Designing a minibinder for a TetR-type protein

An aspartate sits in a loop of our target, offering a negative charge and an exposed backbone right beside a hydrophobic patch. The target is an HTH tetR-type domain-containing protein from Lactobacillaceae, and the binder is a three-helix miniprotein of 90 residues.

Target sequence: MADTPVKRQQQVNQTVELLWQGLTNLMATTPYDQITISALTQEAGVARRTFYRHYQSIDDLLVNKINQLVIKLYQDAQVDADDFEELIRHIFYFFKPYQKFLRVLRDNHKLYLVQSSILEYRDQSLVHLSDNDQNQLIYYFGAGGISNIITYWIKTDFQASPTEVEEMAHQLIKHLHHLVDTDEK

Starting binder: SSFTPEQRRKAERMLSKMRSLLDRAIAQSKKGKEGKKEAQKTIIDLILQWITFAFFLPPEKNPGEDIKEAARKADDIMNELNELVKKMRS

Predicted starting complex, target first:
């Protein structure tokens, strides 16, 4: 078991994944507020003390999983997206395999955790973007807008595909350009 | 921590694109009323590129000097943009 750090980490990751899968299964059939640690640990096939070794509560498990998704979102964007339209596409493709989970969050009124995680993760960064208040405001506008576009997509049950959202972003840019043209009478 | 080689190449590409957009907007702004319209469109593109760059920067607790320098270069471009916008208002 403890022969190598990699083997020990793989066992910890497996336990965390079992707990996550157990929570996801229960949330599909049980209101979130009614899920108990006993039911969760039984569903996950882990001991109650194993749960408490990792988490203080079911809320703690949920928040930790959402934060892990957001960390991965930022890490993947660092590799995949070169411009705004590509960033939008990347974000939507990233969340596409998580639609079942995101519906469960939506139906349990927990979508705000995704938005908060996105915004708070950047705020905790020690990389200072700008001393200029206007530039700071522009960033918060952009990040807030992207976060709310994601929320709207989830609330509309993912009607638009990632490719369609990228096209909508392209049309938004064209519309902004058009407003510049029509501002001159 | 510091950029990987791949992240560094991408940061350099994105900064170069931001600089090119700013230079284009400046040149356009000097070409009369129609040039200023084109500059405003280019300015929108630069703002969107900066937001994208900000998502690209690693949210590091202990960022290395290369990451800090990349952020500073992008900020310098945005400050130059702010000055261009002021000039176009007059």
């Amino acid at each position: 078991m403890a022969d190598t750090p990699v083997k020990r980490q793989q066992q910890v990751n497996q336990t965390v994944e079992l707990l996550w899968q157990g929570l996801t299964n229960l949330m599909a059939t049980t209101p979130y507020d009614q899920i108990t640690i006993s039911a969760l640990t039984q569903e996950a096939g882990v001991a109650r003390r194993t749960f408490y070794r990792h988490y203080q509560s079911i809320d703690d498990l949920l928040v930790n999983k959402i934060n892990q998704l957001v960390i991965k979102l930022y890490q993947d964007a660092q590799v995949d997206a070169d411009d705004f339209e590509e960033l939008i596409r990347h974000i939507f493709y990233f969340f596409k395999p998580y639609q079942k989970f995101l519906r469960v969050l939506r139906d349990n009124h927990k979508l705000y955790l995704v938005q908060s995680s996105i915004l708070e993760y950047r705020d905790q960064s020690l990389v200072h973007l700008s001393d200029n208040d206007q530039n700071q405001l522009i960033y918060y506008f952009g990040a807030g807008g992207i976060s709310n576009i994601i929320t709207y997509w989830i609330k509309t049950d993912f009607q638009a595909s990632p490719t369609e959202v990228e096209e909508m972003a392209h049309q938004l840019i064209k519309h902004l350009h058009h407003l510049v043209d029509t501002d001159e009478k | 921590s510091s950029f990987t080689p791949e992240q560094r190449r991408k940061a350099e590409r994105m900064l170069s694109k931001m600089r090119s957009l700013l230079d284009r907007a400046i040149a356009q702004s000097k070409k009369g009323k129609e040039g200023k319209k084109e500059a405003q469109k280019t300015i929108i593109d630069l703002i969107l590129q900066w937001i994208t760059f900000a998502f690209f920067l690693p949210p590091e607790k202990n960022p290395g000097e290369d990451i800090k320098e990349a952020a500073r270069k992008a900020d310098d471009i945005m400050n130059e943009l702010n000055e261009l916008v002021k000039k176009m208002r007059s």

Plausible as they may seem, all structures and binding effects here are computed, not measured. Each round alters the parent, the best design so far, and is judged against it.

We begin with Asp75Asn, in the binder's third helix, where the aspartate hydrogen-bonds to the target's Ser130 and Asn135. A colleague thinks this variant binds more poorly; do you agree? No, predicted binding is comparable, and the parent stays. Asparagine still rests against Ser130 but loses the hydrogen bonds, which suggests they contribute little.

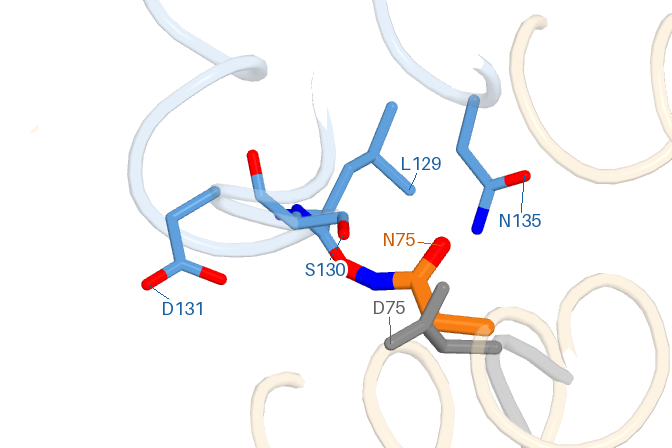
Asp75Asn, with the old side chain in gray, the new in orange, and target residues Leu129, Ser130, Asp131 and Asn135 in blue. Throughout, dashed lines are the polar contacts of just the one model drawn; only those that persist from model to model count as bonds in the text.

The binder's Lys10, in the first helix, hydrogen-bonds to the target backbone at Ala77, Gln78, Val79 and Ala81 and forms a salt bridge with that loop aspartate, Asp82. Does Lys10His compromise binding? It doesn't; it strengthens predicted binding and gives us a new parent. Histidine touches Val79 and hydrogen-bonds to Asp82 and the Ala81 backbone, while the binder's Phe56 gains contact with the target's Ala81 and Leu87. A compact ring may fit this loop better than a long, flexible chain.

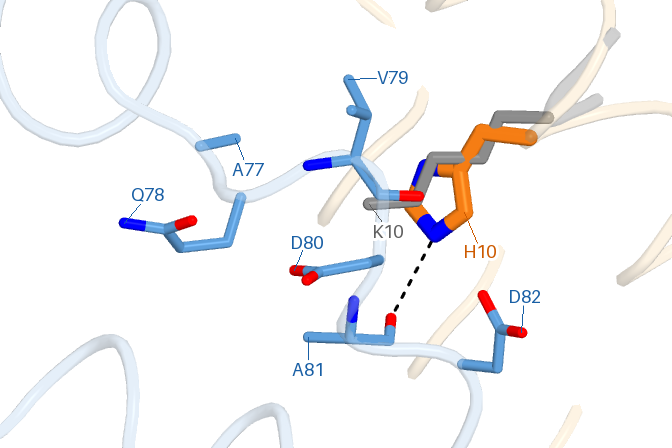
Lys10His beside the target loop from Ala77 to Asp82.

In the binder's second helix, Ala54 touches the target's Tyr139 and uses its backbone to hydrogen-bond with Arg122. Does binding survive Ala54Ile intact? Yes, it is predicted to be intact but no better, so alanine stays. Isoleucine keeps the same partners, and its extra carbons find no new ones.

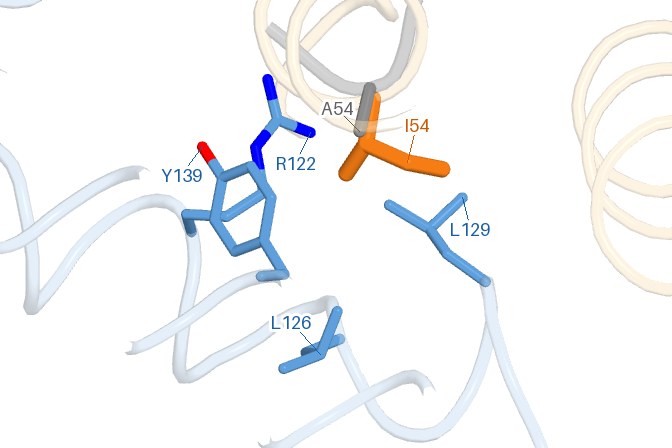
Ala54Ile with target residues Arg122, Leu126, Leu129 and Tyr139.

Lys41, on the same helix, lies against the target's His177 and Val180 and pairs with Asp181. Would you expect Lys41Leu to help the binder engage? No, it is predicted to hinder engagement, and we keep lysine. Leucine preserves the packing but loses the salt bridge, along with a hydrogen bond from its backbone to His177. The positive charge probably matters beside this acidic residue.

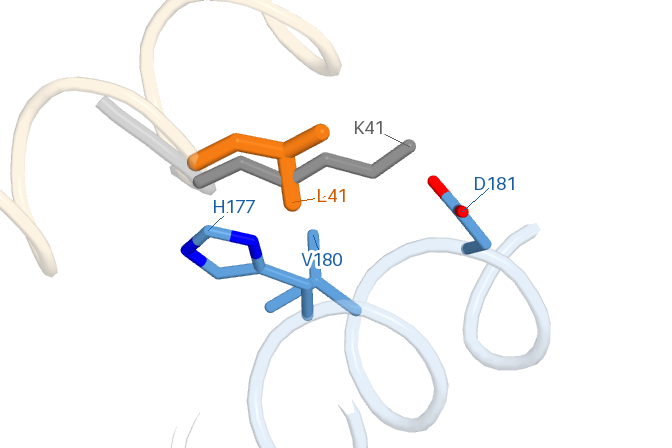
Lys41Leu with target residues His177, Val180 and Asp181.

Lys17, in the binder's first helix, only grazes the target's Asp82 and Asp83. Does Lys17Ser make the association less stable? No, computed stability is about the same, and the parent stands. Serine makes no lasting contact with the target, so merely having a lysine near these acids seems to be worth little.

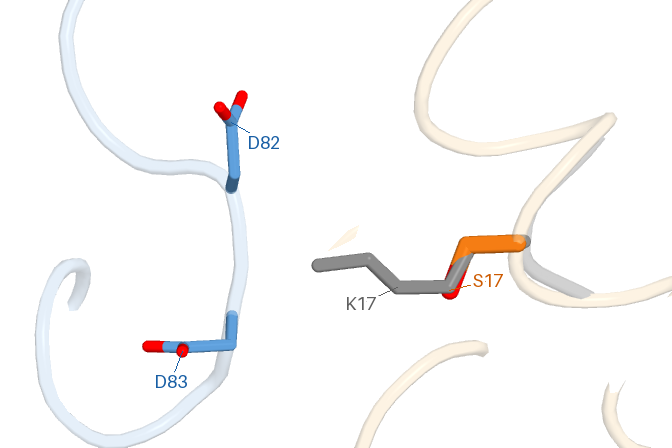
Lys17Ser with target residues Asp82 and Asp83.

Now take Met14Leu/Pro59Val. The binder's Met14, in the first helix, brushes the target's Asp82, while its Pro59, in the loop after the second helix, meets the target's Tyr74 and Tyr121. Which word fits the variant's binding, stronger or weaker? Stronger, by prediction, and both changes are carried forward. Leucine settles against Asp82, valine leaves Tyr74 to lie along the target's Tyr121, Arg122 and Ser125, and the binder's Trp50 reaches the target's Leu129. Closer packing is a likely reason, but we cannot credit either change alone.

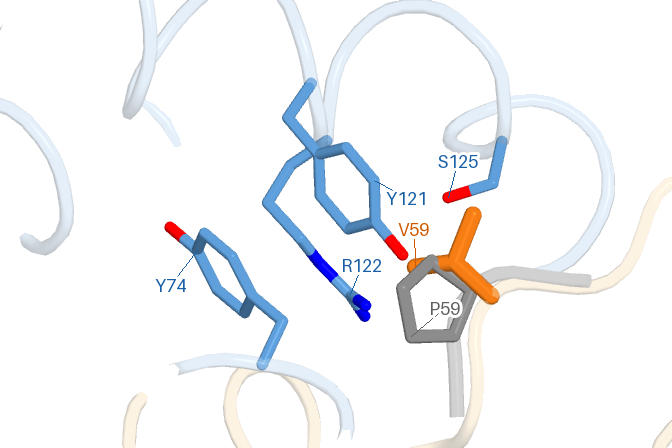
Pro59Val with target residues Tyr74, Tyr121, Arg122 and Ser125.

In this parent, Ala54 touches both Leu129 and Tyr139 of the target. Is it true, as a colleague suspects, that Ala54Leu binds more poorly? Yes, the prediction agrees, and the change is dropped. Leucine keeps Tyr139 and the backbone bond to Arg122 but loses Leu129, and the binder's nearby Trp50 and Ile51 shift their contacts. Since isoleucine is tolerated here, size alone is an unlikely explanation.

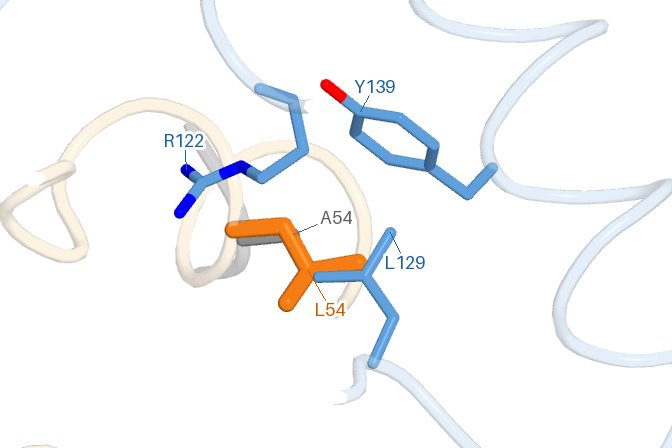
Ala54Leu with target residues Arg122, Leu129 and Tyr139.

The binder's Leu14 rests against the target's Asp82. Can you tell me whether Leu14Tyr compromises binding? Yes, modelled binding suffers, so leucine remains. Tyrosine still touches Asp82 and hydrogen-bonds to the backbone of the target's Ala81, but the binder's His10 gives up that same partner for the target's Val79. The larger ring may displace histidine from a better arrangement.

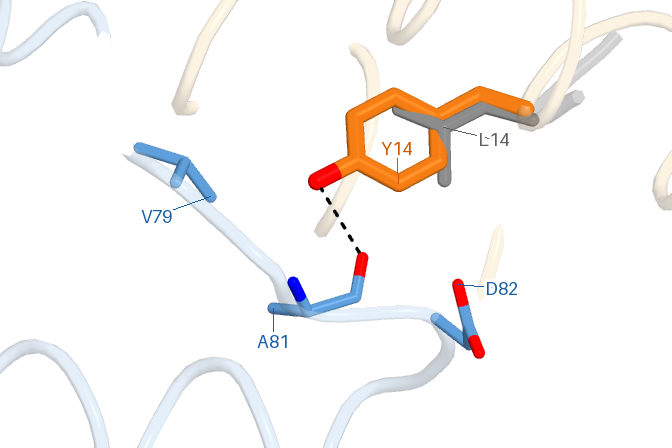
Leu14Tyr with target residues Val79, Ala81 and Asp82.

Return to the binder's Ala54, beside the target's Leu129 and Tyr139. Does binding come through Ala54Phe intact? Yes, it is predicted to be about equal, and the parent is unchanged. Phenylalanine retains Tyr139 and the bond to Arg122, and trades Leu129 for the target's Leu126. The binder's Trp50 and Ile51 lose the same contacts as with leucine, so those losses alone cannot explain leucine's result. Perhaps the new packing compensates, including that of the binder's Pro63 and Ala71 against Leu129.

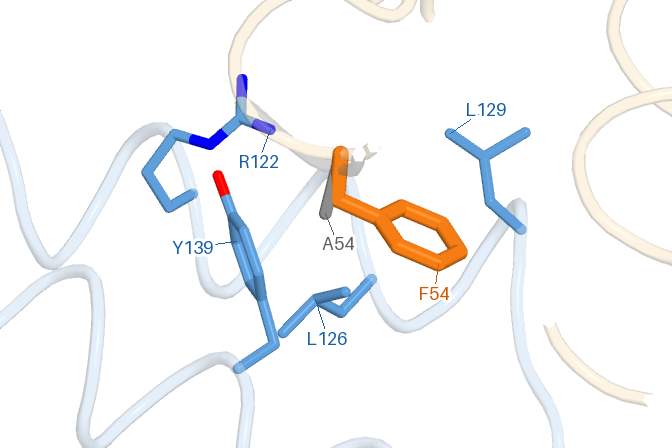
Ala54Phe with target residues Arg122, Leu126, Leu129 and Tyr139.

Leu57, in the binder's loop, hydrogen-bonds through its backbone to the target's Arg122. Should Leu57Met help engagement? No, computed engagement seems unaffected, and we keep leucine. Methionine loses that bond and reaches the target's Leu129, which the binder's Ala54 releases. The gains and losses may simply cancel.

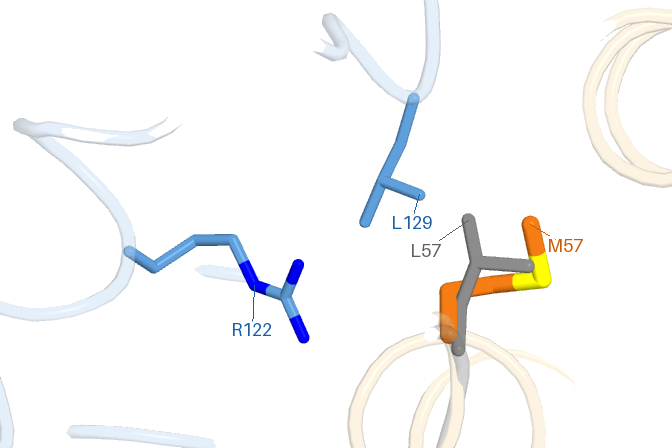
Leu57Met with target residues Arg122 and Leu129.

Thr52, in the binder's second helix, nestles against the target's Asp83 and Leu87 and hydrogen-bonds to the backbone of Phe84. Does Thr52Lys destabilize the association? Yes, the predicted association is far less stable, and threonine stays. Lysine still touches Leu87 but bonds instead to the target backbone at Ala81 and Asp82, while the binder's His10 loses Ala81 and its Leu14 loses Asp82. A long, charged chain probably disrupts a snug site suited to a small hydroxyl, despite the acids nearby.

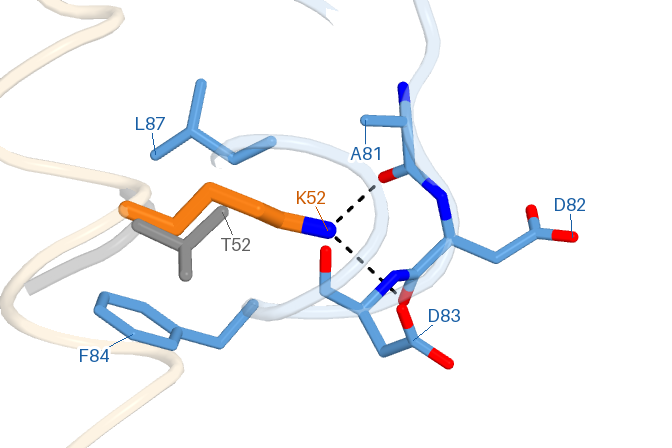
Thr52Lys with target residues Ala81, Asp82, Asp83, Phe84 and Leu87.

A turn further along, the binder's Phe55 sits among the target's Leu73, Tyr74, Leu87 and Ile91. Does binding survive Phe55Ile undiminished? No, it weakens in the prediction, so the ring is retained. Isoleucine reaches Tyr74 and Leu87 but not Leu73 or Ile91. Being hydrophobic is apparently not enough without the length to fill this pocket.

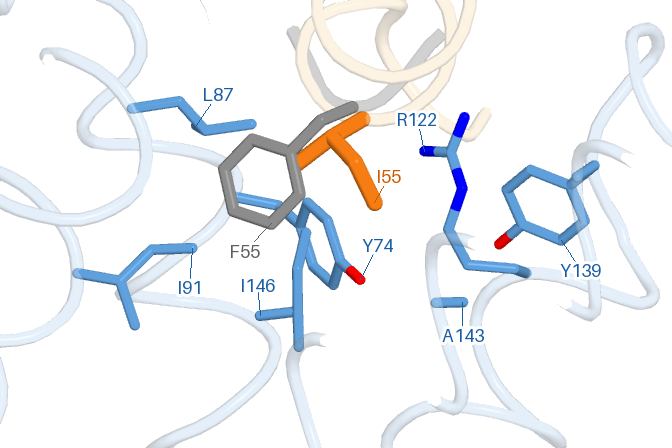
Phe55Ile with target residues including Tyr74, Leu87, Ile91 and Tyr139.

The binder's Asp75 still hydrogen-bonds to the target's Ser130 and Asn135. Would you expect Asp75Ser to help? No, predicted engagement is much the same, and aspartate stays. Serine holds Ser130 and lets go of Asn135, which the binder's Met78 now touches. The negative charge appears dispensable.

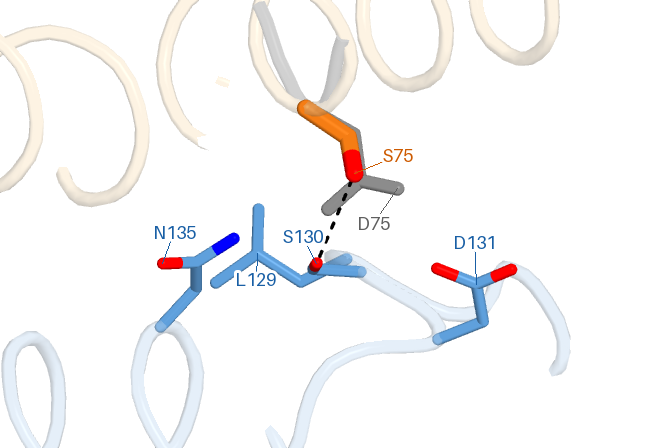
Asp75Ser with target residues Leu129, Ser130, Asp131 and Asn135.

Asp75Asn comes up again, now in the present parent, with the same target partners at stake. Is a colleague justified in expecting poorer binding? No, computed binding is again comparable, and nothing is carried forward. This time asparagine keeps the hydrogen bonds to both Ser130 and Asn135. A similar outcome with and without them suggests a forgiving position.

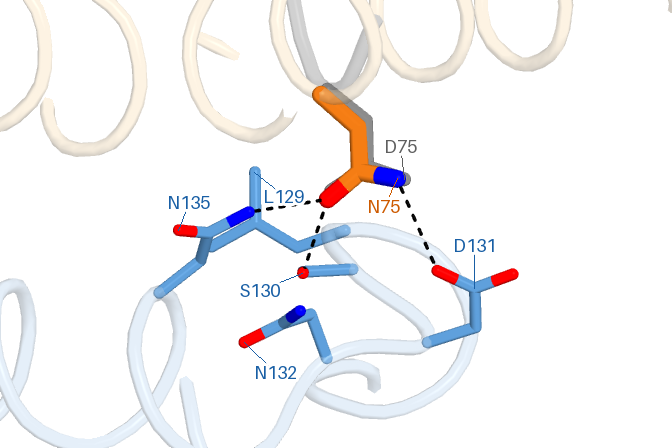
Asp75Asn with target residues including Ser130, Asn132 and Asn135.

Consider His10Lys/Gln49Met. The binder's His10 hydrogen-bonds to the target's Asp82 and Ala81, and Gln49, in the binder's second helix, bonds to the Asp82 backbone. Would you say the pair compromises binding? Yes, predicted binding is compromised, and both changes are discarded. Lysine bonds to the target backbone at Gln78 and Ala81, methionine leans on the target's Asp83, and neither holds Asp82. Losing that grip is a plausible cause and fits the earlier preference for histidine, though this round cannot apportion the blame.

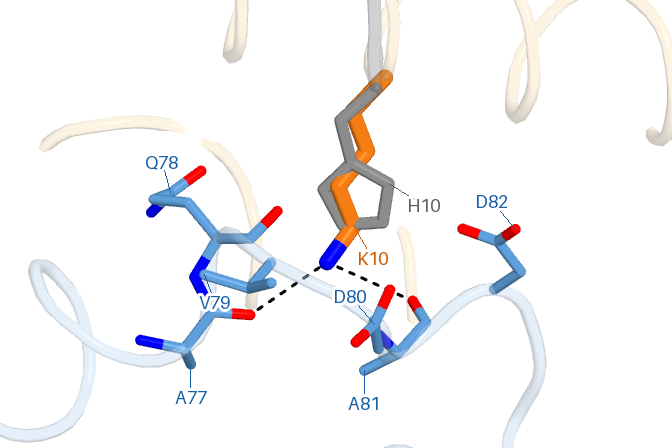
His10Lys beside the target loop from Ala77 to Asp82.

The binder's own Leu81, in its third helix, makes no persistent contact with the target. Stronger or weaker: which would you pick for Leu81Ala? Stronger, the prediction says, and this becomes the parent. Alanine has no lasting target partner either, so the contacts do not explain the gain.

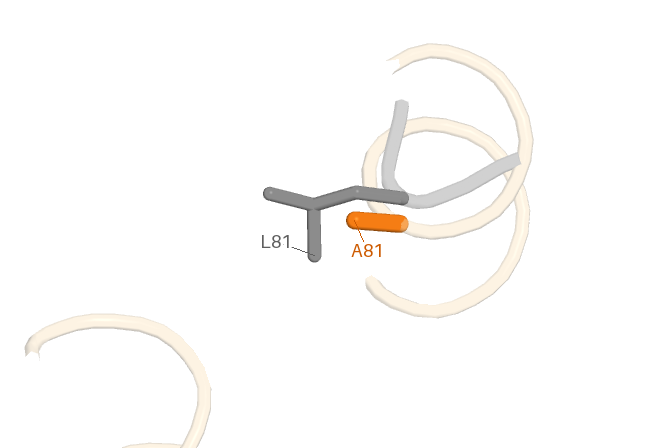
Leu81Ala in the binder, with no target residue close enough to be drawn.

Ile47, in the binder's second helix, just skims the target's Ile138. Does binding remain intact after Ile47Tyr? Yes, modelled binding holds level, and we stay with isoleucine. Tyrosine lies against Ile138 and adds a hydrogen bond to the target's Gln134. Such a bond may gain little if it only replaces bonds to water.

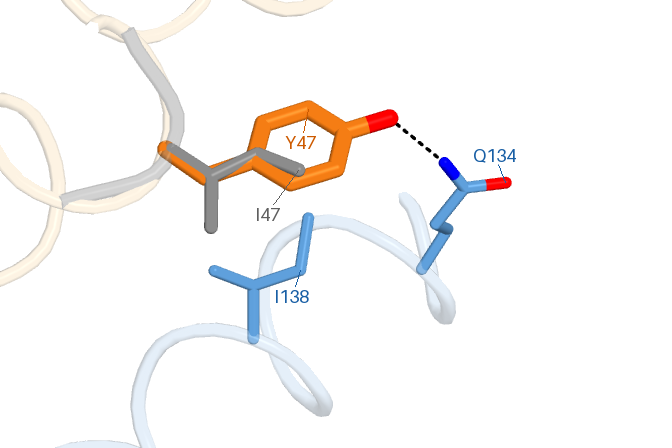
Ile47Tyr with target residues Gln134 and Ile138.

The binder's Leu48, in the second helix, presses against the target's Phe84 and Ile173, while its Leu57 backbone bonds to the target's Arg122. Would you expect Leu48Met/Leu57Asn to help engagement? No, it is predicted to hinder it, and the parent stands. Methionine keeps the same partners, but asparagine exchanges Arg122 for the target's Leu126. The binder's Trp50 and Ala54 also lose the target's Leu129, and its Val59 shifts away from Tyr121. Either a rearranged loop or a more flexible side chain at position 48 could be responsible.

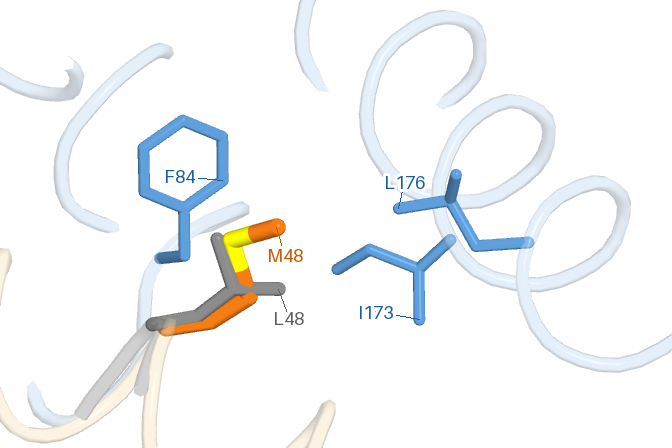
Leu48Met with target residues Phe84, Ile173 and Leu176.

The best design overall carries Lys10His/Met14Leu/Pro59Val/Leu81Ala. It is predicted to bind far better than the start, and its interface is modelled with confidence.

Final binder: SSFTPEQRRHAERLLSKMRSLLDRAIAQSKKGKEGKKEAQKTIIDLILQWITFAFFLPVEKNPGEDIKEAARKADDIMNEANELVKKMRS

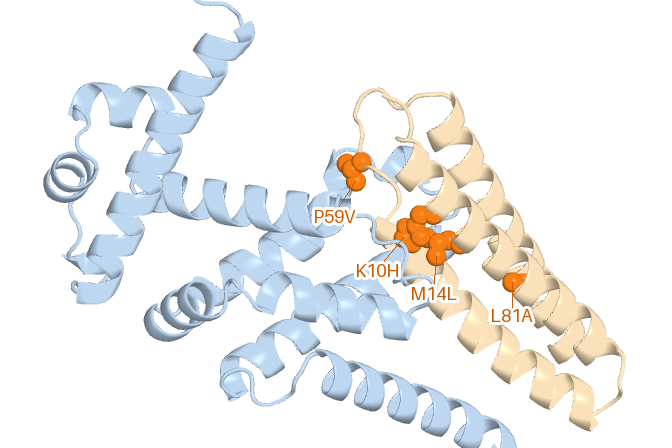
The whole final complex, with the target in pale blue, the binder in pale orange, and side chains that differ from the start as orange spheres.

So what does this target want? Around its Asp82 loop, the predictions favor histidine at binder position 10, glutamine at 49 and, especially, a small threonine at 52 rather than lysine. They favor leucine at 14 together with valine at 59, although that pair's gain, like the case for glutamine, rests on combined changes. Alanine is preferred at 81 for reasons the interface does not reveal.

Along the binder's second helix, they favor phenylalanine at 55 to fill the pocket around the target's Leu87, and lysine at 41 to meet its Asp181. The binder's Ile44, Leu48, Trp50 and Ile51 supply further hydrophobic contact, though none is tested alone. Positions 17, 47 and 75 tolerate the substitutes tried, as 57 does methionine, and nothing tried at 54 beats alanine. The predictions argue against leucine at 54, tyrosine at 14, the Leu48Met/Leu57Asn pair, removing the charge at 41, shortening the side chain at 55 and, above all, putting a long, charged residue at 52.